# Refining a Nanobody Against FtsZ

FtsZ is the bacterial tubulin homolog that assembles into the ring at the site of cell division. The stretch of it used as the target here may be a single domain.

Target sequence: MENLKVTEIVEKNGIKIVVIGVGGGGSNMVEHLLESDIADKVKLVSINTDRQALNNSNIPNKLQIGEKITGGKGAGMKPEVGKAAAMENYNEIKEMLSKF

The binder was a nanobody, a single antibody domain that meets its target through three variable loops, CDR1 to CDR3. Its residues are numbered sequentially along the chain.

Starting nanobody sequence: QVQLQESGGGLVQAGGSLRLSCAASGGTVSDYLMGWFRQAPGKEREFVAASKGSGGNTYYADSVRGRFTISRDNAKNTVYLEMNSLKPEDTAVYYCAANAGRYWFTQEPDTWDFWGQGTQVTVSS

In silico complex, binder last:
């Protein structure tokens, strides 16, 4: 779950941009955006298995995934654990994105 | 659906403590992301604290971290905000809020579904 992911979504009612940091590396990049002028113009999201990392983050939208597979810990740089964690919470990710 | 009623606000001296309560009806607090927001005169509503239903994760604004504690009593269907070491800057109307998306946390007021009426907290020097 340490892989960087940044995604962008365009909505029908105008351009709404959602920037999603996945895992520790991705979330660190989104943290840098918090201090930029763009922070007020986009939705910033952190998705992580690591509960403590999410709790310490200043990113305004946070989704913990993979609670069953990781127990709230990081995925340990294991891609298969990260994939399983995302699949565990696929519906929750979908619901979050639909609210933006 | 869910209806929220805050209580426990009032006047307190700087350095003092207050406990706010948010009683829920028409829904069960364990099914919601529950949170507290506040609004000072002339300012926008700002995030204070939030608690996820199951799992127990709590989130705090930097300005209140270490001084405020959010908690739940599921048996009473109630959420609390314990406020310690109060400062004049904490003076505001405090709102309880609920978000049906209990799986994810948000600080953005526009994404919260249900709101209480608010309770005034005034901190004097």
């Amino acid at each position: 779950m340490e892989n960087l992911k940044v995604t962008e979504i365009v909505e029908k009612n105008g351009i709404k941009i959602v920037v999603i940091g996945v895992g520790g590396g991705g979330s660190n990049m989104v943290e840098h955006l918090l201090e930029s002028d763009i922070a007020d113009k986009v939705k910033l999201v952190s998705i992580n298995t690591d509960r403590q990392a999410l709790n310490n983050s200043n990113i305004p939208n946070k989704l913990q995934i993979g609670e069953k597979i990781t127990g709230g810990k990081g995925a340990g740089m294991k891609p298969e654990v990260g994939k399983a964690a995302a699949m565990e919470n696929y519906n929750e990710i979908k619901e979050m994105l639909s609210k933006f | 659906q869910v209806q929220l009623q805050e209580s426990g606000g009032g006047l307190v001296q700087a350095g003092g403590s207050l406990r706010l309560s948010c009683a829920a009806s028409g829904g069960t607090v364990s099914d919601y992301l529950m949170g507290w927001f506040r609004q000072a005169p002339g300012k926008e509503r700002e995030f204070v604290a939030a608690s996820k239903g199951s799992g127990g994760n709590t989130y705090y604004a930097d300005s209140v971290r270490g001084r405020f504690t959010i908690s739940r009593d599921n048996a009473k269907n109630t959420v609390y905000l314990e406020m310690n070491s109060l400062k004049p800057e904490d003076t505001a109307v405090y709102y309880c809020a609920a978000n049906a998306g209990r799986y994810w946390f948000t600080q953005e007021p526009d994404t919260w579904d249900f709101w209480g009426q608010g309770t005034q907290v005034t901190v004097s020097s």

The site on FtsZ combined three kinds of surface. One edge strand, N61 to Q64, offered its backbone as well as its side chains. A helix carrying E92, E95, M96 and K99 presented a mixture of charge and grease, and a second helix contributed R51, L54 and N55. The loop residues N58, I59 and P60 lay between these regions.

CDR3 made most of the starting contacts. The binder's W104 packed on target residues N61, L63, M96, K99 and F100, while F105 and Q107 paired backbone to backbone with K62 and P60. E108 formed a salt bridge with K43, and D113 formed one with K99. From CDR2, N57 packed on R51, and Y59 on N55 and K62.

All the structures, gains, losses and ties described below are computed estimates, not measurements.

## 1. T111F

The first mutant changed one CDR3 residue. T111, a small polar side chain, made only marginal contact with the target's K99. The replacement was predicted to improve binding, and it was carried forward. F111 packed on K43 and F100 of the target, even though the binder's N99 and D113 both lost their contacts with K99. The larger aromatic surface probably outweighed those losses.

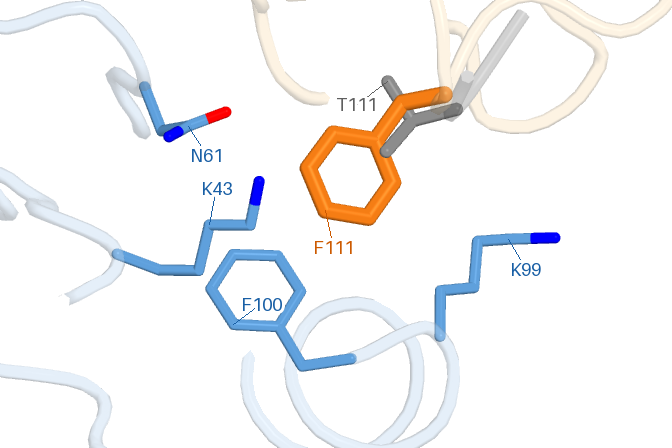
T111F, with the old side chain in gray, the new one in orange and target residues K43, N61, K99 and F100 in blue. Throughout, dashed lines are the polar contacts of just the one model drawn; only those that persist from model to model count as bonds in the text.

## 2. G101L, F105V, Q107V

Three CDR3 replacements came together. G101 scarcely met K99, F105 paired with the K62 backbone and packed on its side chain, and Q107 did the same at P60. The mutant was predicted to stabilize the complex and became the best design so far. L101 now packed on E95 and K99, V105 kept its backbone pairing but not its packing, and V107 kept both. Leucine probably helped by supplying a nonpolar side chain where glycine had none, but the trial did not separate the three changes.

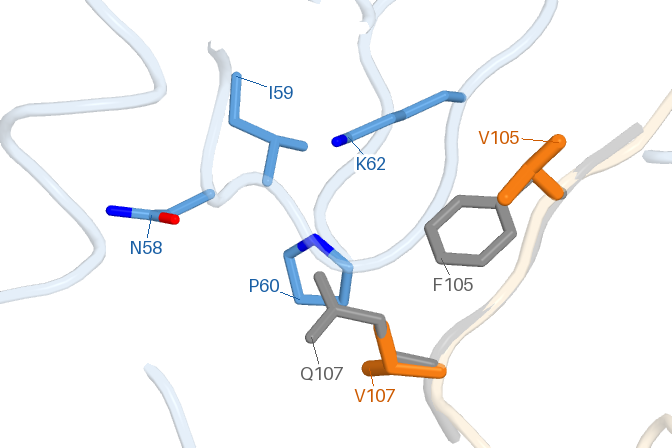
F105V and Q107V beside target residues N58, I59, P60 and K62.

## 3. K52R, L101F, V107I

This mutant combined a CDR2 replacement, K52R, with L101F and V107I in CDR3. K52 had grazed the target's Q64, L101 packed on E95 and K99, and V107 held P60. Together the changes were predicted to impair binding, so the previous design was kept. The contacts do not explain why: R52 gained a salt bridge with E67 and a hydrogen bond to Q64, F101 touched more of the helix, and I107 matched V107. The visible cost was at the binder's Y103, which lost contacts with L63 and E95.

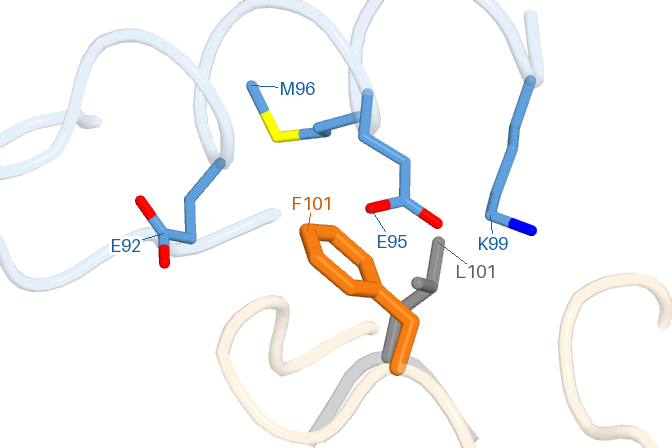
L101F beside target residues E92, E95, M96 and K99.

## 4. N57V, W104L, W112Y

Next, N57V in CDR2 was joined by W104L and W112Y in CDR3. N57 packed on R51 and hydrogen-bonded to Q64. W104 covered N61, M96, K99 and F100, with a hydrogen bond to N61, while W112 had no steady contact. This mutant was predicted to improve binding, and all three replacements were retained. V57 reached L54 and K62 as well as R51, and L104 settled on L63 and M96. Nonpolar side chains probably suited L54, L63 and M96, though the individual contributions remain unknown.

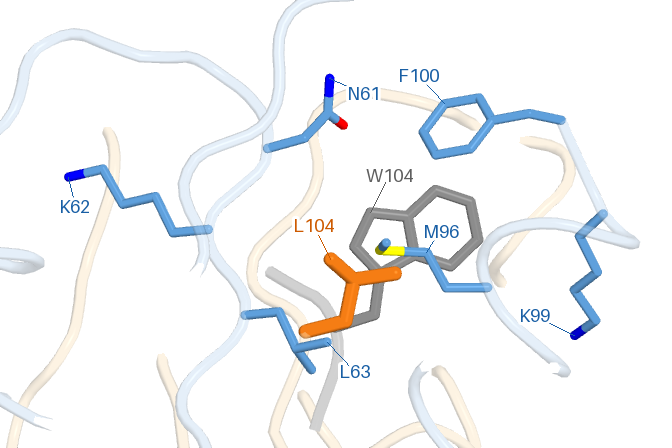
W104L beside target residues N61, K62, L63, M96, K99 and F100.

## 5. K52S, Y59F, T106D

By now K52 had a salt bridge with E67 and contacts with Q64, but it also sat near the like-charged R51. Y59 hydrogen-bonded to the backbone of N58 and packed around it, and T106 hydrogen-bonded to N61. Replacing all three was predicted to destabilize the complex, and the mutant was dropped. S52 touched nothing steadily, F59 kept most of its packing without the hydrogen bond, and D106 exchanged the N61 hydrogen bond for a salt bridge with K43. The lost polar contacts may have mattered, but no single replacement can be blamed.

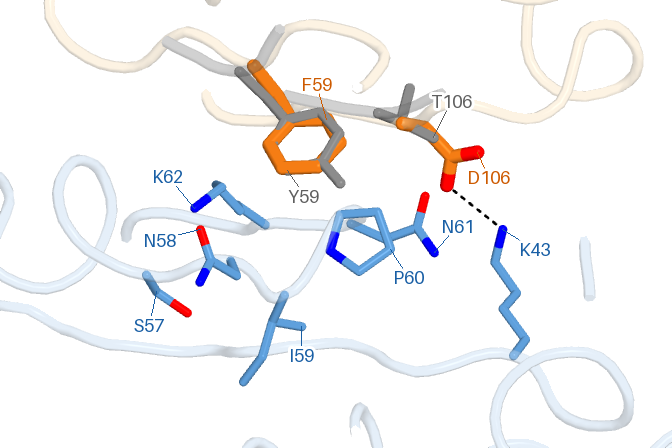
Y59F and T106D beside target residues K43, S57, N58, I59, P60, N61 and K62.

## 6. K52N

Here K52 was changed alone, from the same starting contacts: the salt bridge with E67, the contacts with Q64 and the nearby positive charge of R51. The mutant was predicted to improve binding and became the best design so far. N52 kept a hydrogen bond to Q64 but gave up the salt bridge. Removing a positive charge from beside R51 is the likeliest benefit.

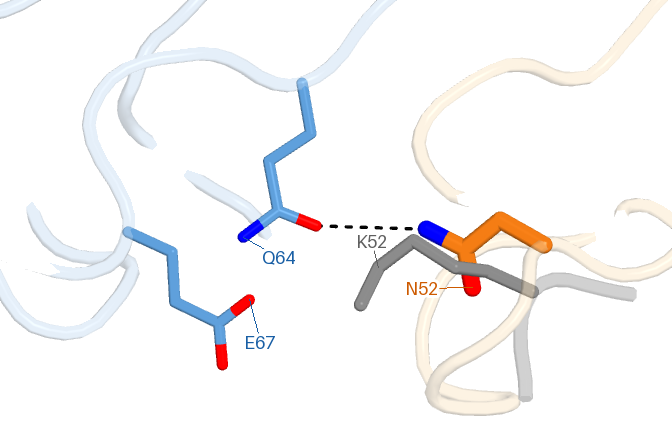
K52N beside target residues Q64 and E67.

## 7. R102Y, L104E, D113E

Three CDR3 positions changed at once. R102 came only marginally near E67, L104 packed on L63 and M96, and D113 had its salt bridge with K99. The mutant was predicted to impair binding severely, and it was rejected. The model no longer placed the nanobody reliably on FtsZ, so its new contacts cannot be read. L104E put a charge where a nonpolar side chain had met L63 and M96, a plausible cause that the trial did not isolate.

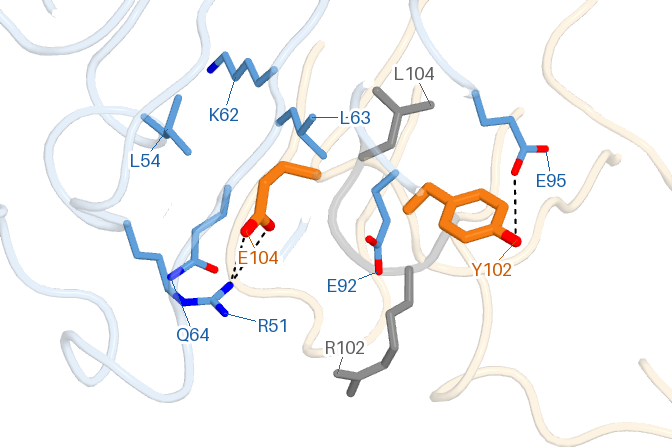
L104E and R102Y beside target residues R51, L54, K62, L63, Q64, E92 and E95.

## 8. Y103S

Y103 paired with Q64 through its backbone, packed on Q64 and E67, and hydrogen-bonded to E67. Cutting it back to serine left predicted binding essentially unchanged, and the tyrosine stayed in the best design so far. S103 kept the backbone pairing and formed hydrogen bonds to N89 and E92. These new polar contacts probably compensated for the lost aromatic packing.

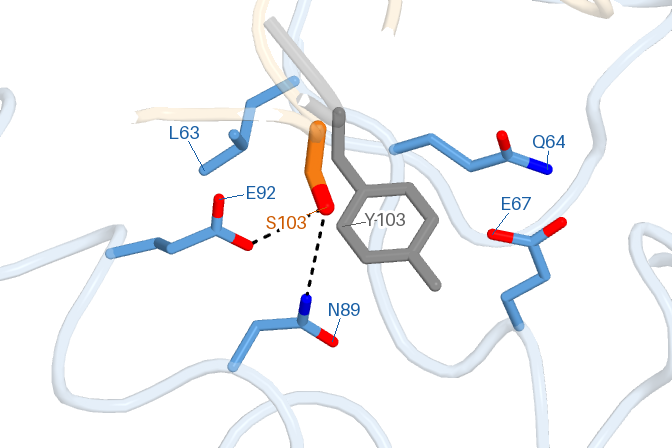
Y103S beside target residues L63, Q64, E67, N89 and E92.

## 9. T58S, T106K, F111P

T58 hydrogen-bonded to N55 and, through its backbone, to N55 and K62. T106 held N61, and F111 packed on M96, K99 and F100. With all three replaced, the complex was predicted to be strongly destabilized, and the mutant was discarded. Again the binder had no dependable placement from which to read contacts. Proline lacks the aromatic ring that F111 had used for packing, which may have contributed, but T58S and T106K were changed too.

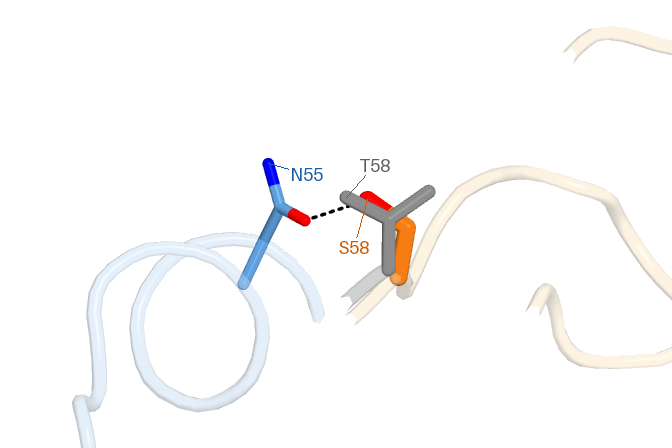
T58S beside target residue N55.

## 10. N52I, G56Y, Y59F

This mutant altered only CDR2. N52 hydrogen-bonded to Q64, G56 lay near R51 and N55 with little contact, and Y59 hydrogen-bonded to the N58 backbone while packing on N58 and P60. Predicted binding was no different overall, so nothing was carried forward. I52 lost its hydrogen bond, Y56 packed on R51, and F59 packed more widely, on N58, I59, P60 and K62. Added packing may have offset the lost polar contacts.

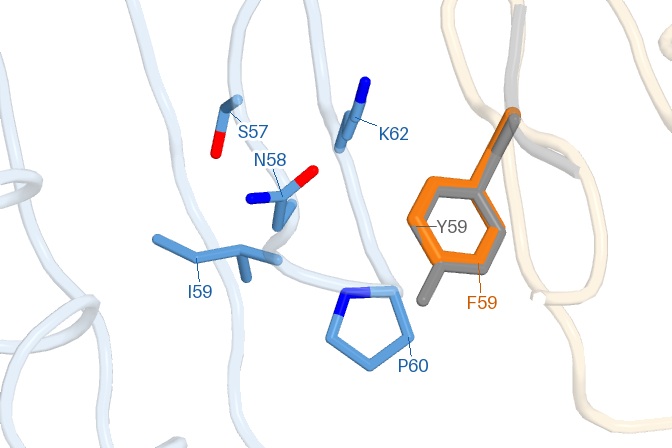
Y59F beside target residues S57, N58, I59, P60 and K62.

## 11. G56M, Y103F, T106I

G56 still made little contact, Y103 met Q64 and E67, and T106 hydrogen-bonded to N61. The combination was predicted to impair binding, and the best design so far stood. M56 packed on R51, F103 moved its packing to E92, and I106 packed on N61 and F100. Neither F103 nor I106 has a polar side-chain group to replace the hydrogen bonds to E67 and N61, a likely but unisolated cost.

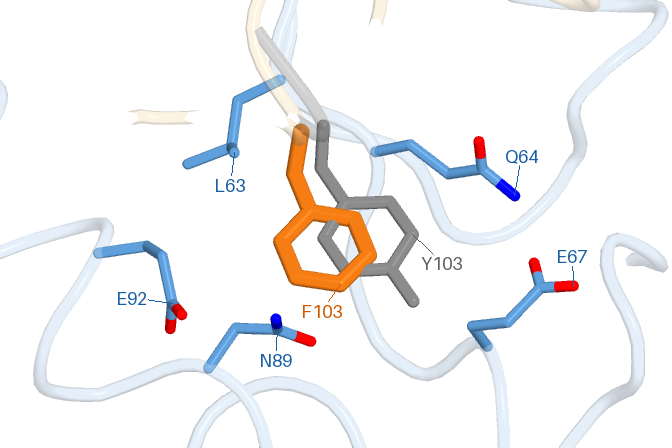
Y103F beside target residues L63, Q64, E67, N89 and E92.

## 12. L101R, L104M, T106Y

L101 packed on E92, E95 and M96, L104 on L63 and M96, and T106 held N61. Replacing them together was predicted to destabilize the complex badly, and the mutant was not kept. R101 gained a salt bridge with E95 but lost its packing on M96 and sat near the like-charged K99. M104 still packed on L63 and M96, while Y106 lost the hydrogen bond to N61. The charge at position 101 may have been unfavorable, although the other changes cloud that reading.

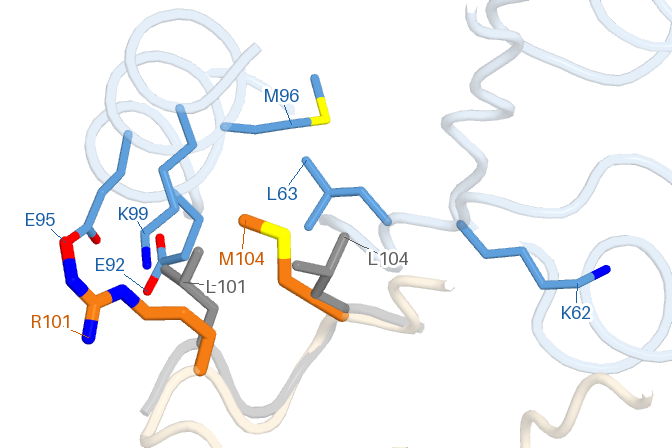
L101R and L104M beside target residues K62, L63, E92, E95, M96 and K99.

## 13. Y59L

Y59 was then replaced alone, with its hydrogen bond to the N58 backbone and its packing on N58 and P60 at stake. Binding was predicted to be about the same, and the tyrosine remained. L59 packed only on P60, but new hydrogen bonds appeared elsewhere, from the binder's G56 to N55 and from its R65 to N58. These probably made up for the loss.

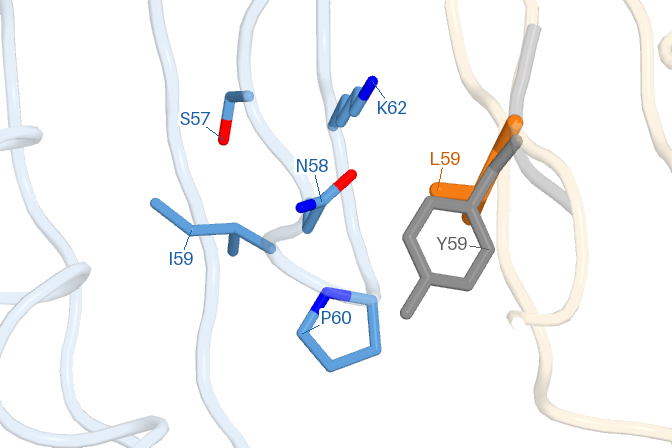
Y59L beside target residues S57, N58, I59, P60 and K62.

## 14. V57T, L104W, F111L

V57 packed on L54 and K62, L104 on L63 and M96, and F111 on M96, K99 and F100. Their joint replacement was predicted to impair binding greatly, and the mutant was set aside. W104 actually spread over V45, K62, L63 and M96. T57, however, lost L54, and L111 lost M96. Those reduced nonpolar contacts may have contributed, but they do not fully account for so large a drop.

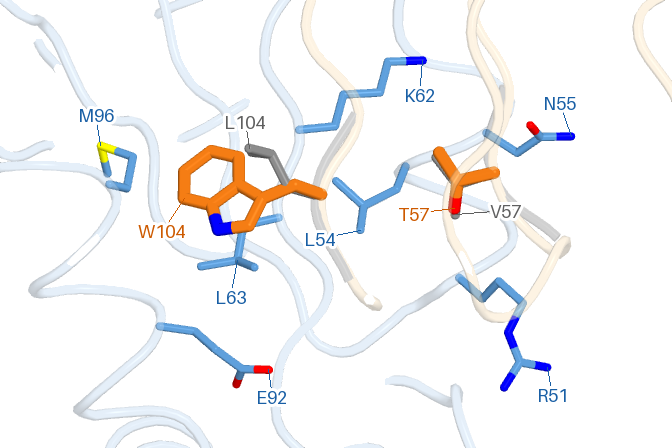
L104W and V57T beside target residues R51, L54, N55, K62, L63, E92 and M96.

## 15. D110T

D110 in CDR3 had only a marginal contact with K99. Its replacement was predicted to leave the stability of the complex unchanged, and the aspartate was retained. T110 was just as peripheral, which fits the flat result.

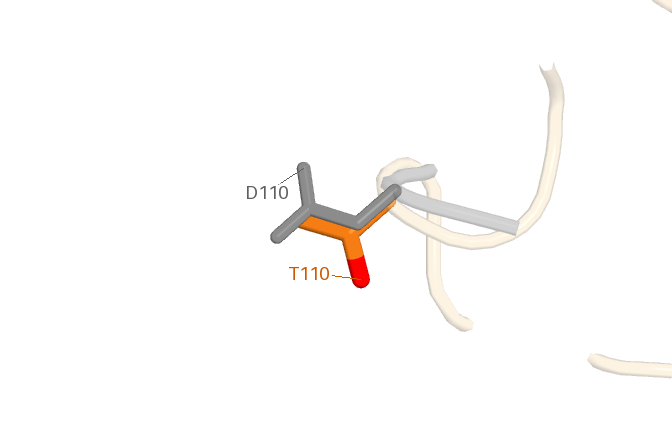
D110T, with no target residue close enough to be drawn.

## 16. S54R

In CDR2, S54 had no steady contact with FtsZ. Putting arginine there was predicted to have a neutral effect on binding, and the serine stayed. R54 formed a salt bridge with E67 but also came near the like-charged R51, so attraction and repulsion may have cancelled.

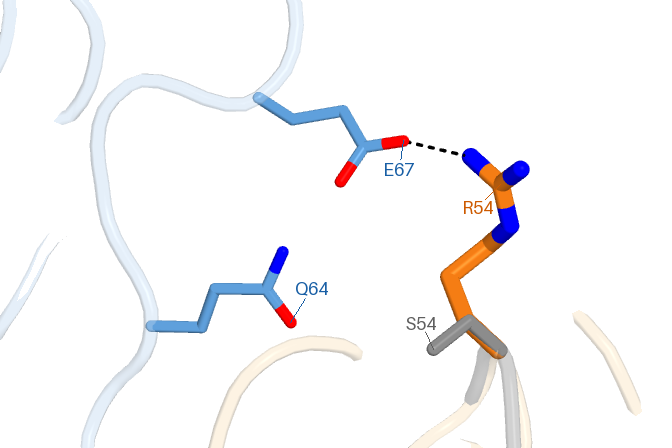
S54R beside target residues Q64 and E67.

## 17. L33S, Y59K, Y103S

The last mutant joined L33S in CDR1 to Y59K and Y103S. L33 had no steady contact, Y59 held the N58 backbone and packed on N58 and P60, and Y103 met Q64 and E67. The combination was predicted to improve binding and was carried forward. K59 kept the hydrogen bond to the N58 backbone and packed on K62, while S103 again reached N89 and E92. The binder's S54 also gained a hydrogen bond to E67. Since Y103S alone had been neutral, the gain must have depended on the other replacements or on the combination; the contacts do not settle which.

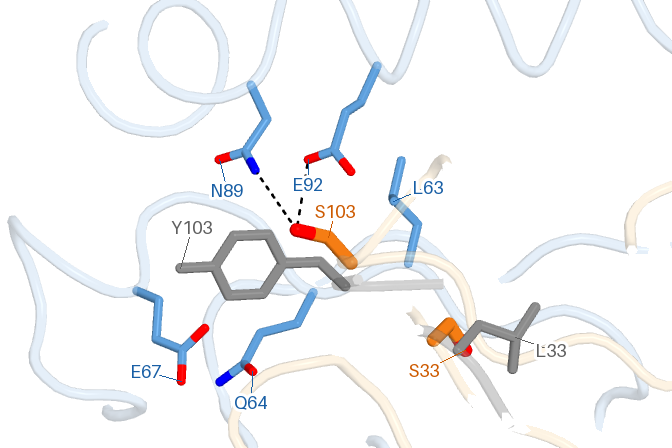
Y103S and L33S beside target residues L63, Q64, E67, N89 and E92.

## The final design

The mutant from trial 17 was the overall best, with predicted binding far better than that of the starting nanobody and a confidently modelled interface.

Final nanobody sequence: QVQLQESGGGLVQAGGSLRLSCAASGGTVSDYSMGWFRQAPGKEREFVAASNGSGGVTKYADSVRGRFTISRDNAKNTVYLEMNSLKPEDTAVYYCAANALRSLVTVEPDFYDFWGQGTQVTVSS

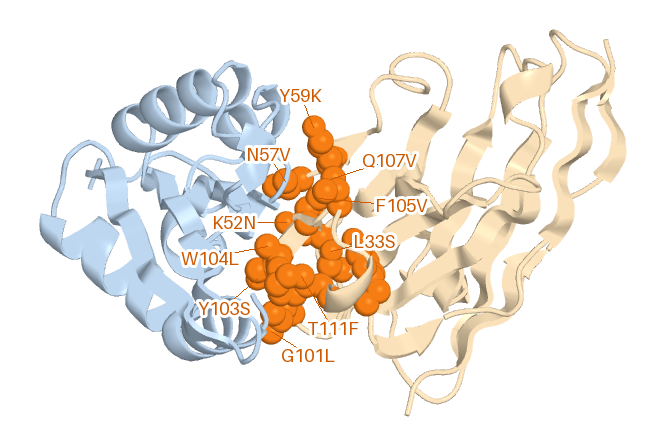
The whole final complex, with FtsZ in pale blue, the nanobody in pale orange and the side chains that differ from the start as orange spheres.

## What this target wants from a binder

The predictions favor a CDR3 that pairs with the target's edge strand and places nonpolar side chains beside it. Backbone pairing from binder positions 103, 105 and 107 met Q64, K62 and P60, and small or branched side chains served there. Leucine at 101 and 104 suited the surface around M96 and L63. Phenylalanine and arginine at 101, and glutamate, methionine and tryptophan at 104, appeared only in losing combinations, so they are suspects rather than proven faults.

Position 111 favors phenylalanine: its arrival alone was predicted to help, and both mutants that removed it lost badly, though in company. T106 is best left to hold N61, since all four of its replacements came in losing mutants, none of them tested alone. Acidic residues at 108 and 113 match K43 and K99.

In CDR2, valine at 57 suits L54 and its surroundings. Position 52 favors a neutral polar asparagine over a positive charge near R51. Position 59 is tolerant, and lysine there belonged to the best combination. The main things to avoid are charge in the nonpolar patch around L63 and M96, extra positive charge beside R51, and the assumption that more contacts mean stronger binding: several mutants gained contacts and were still predicted to bind less well.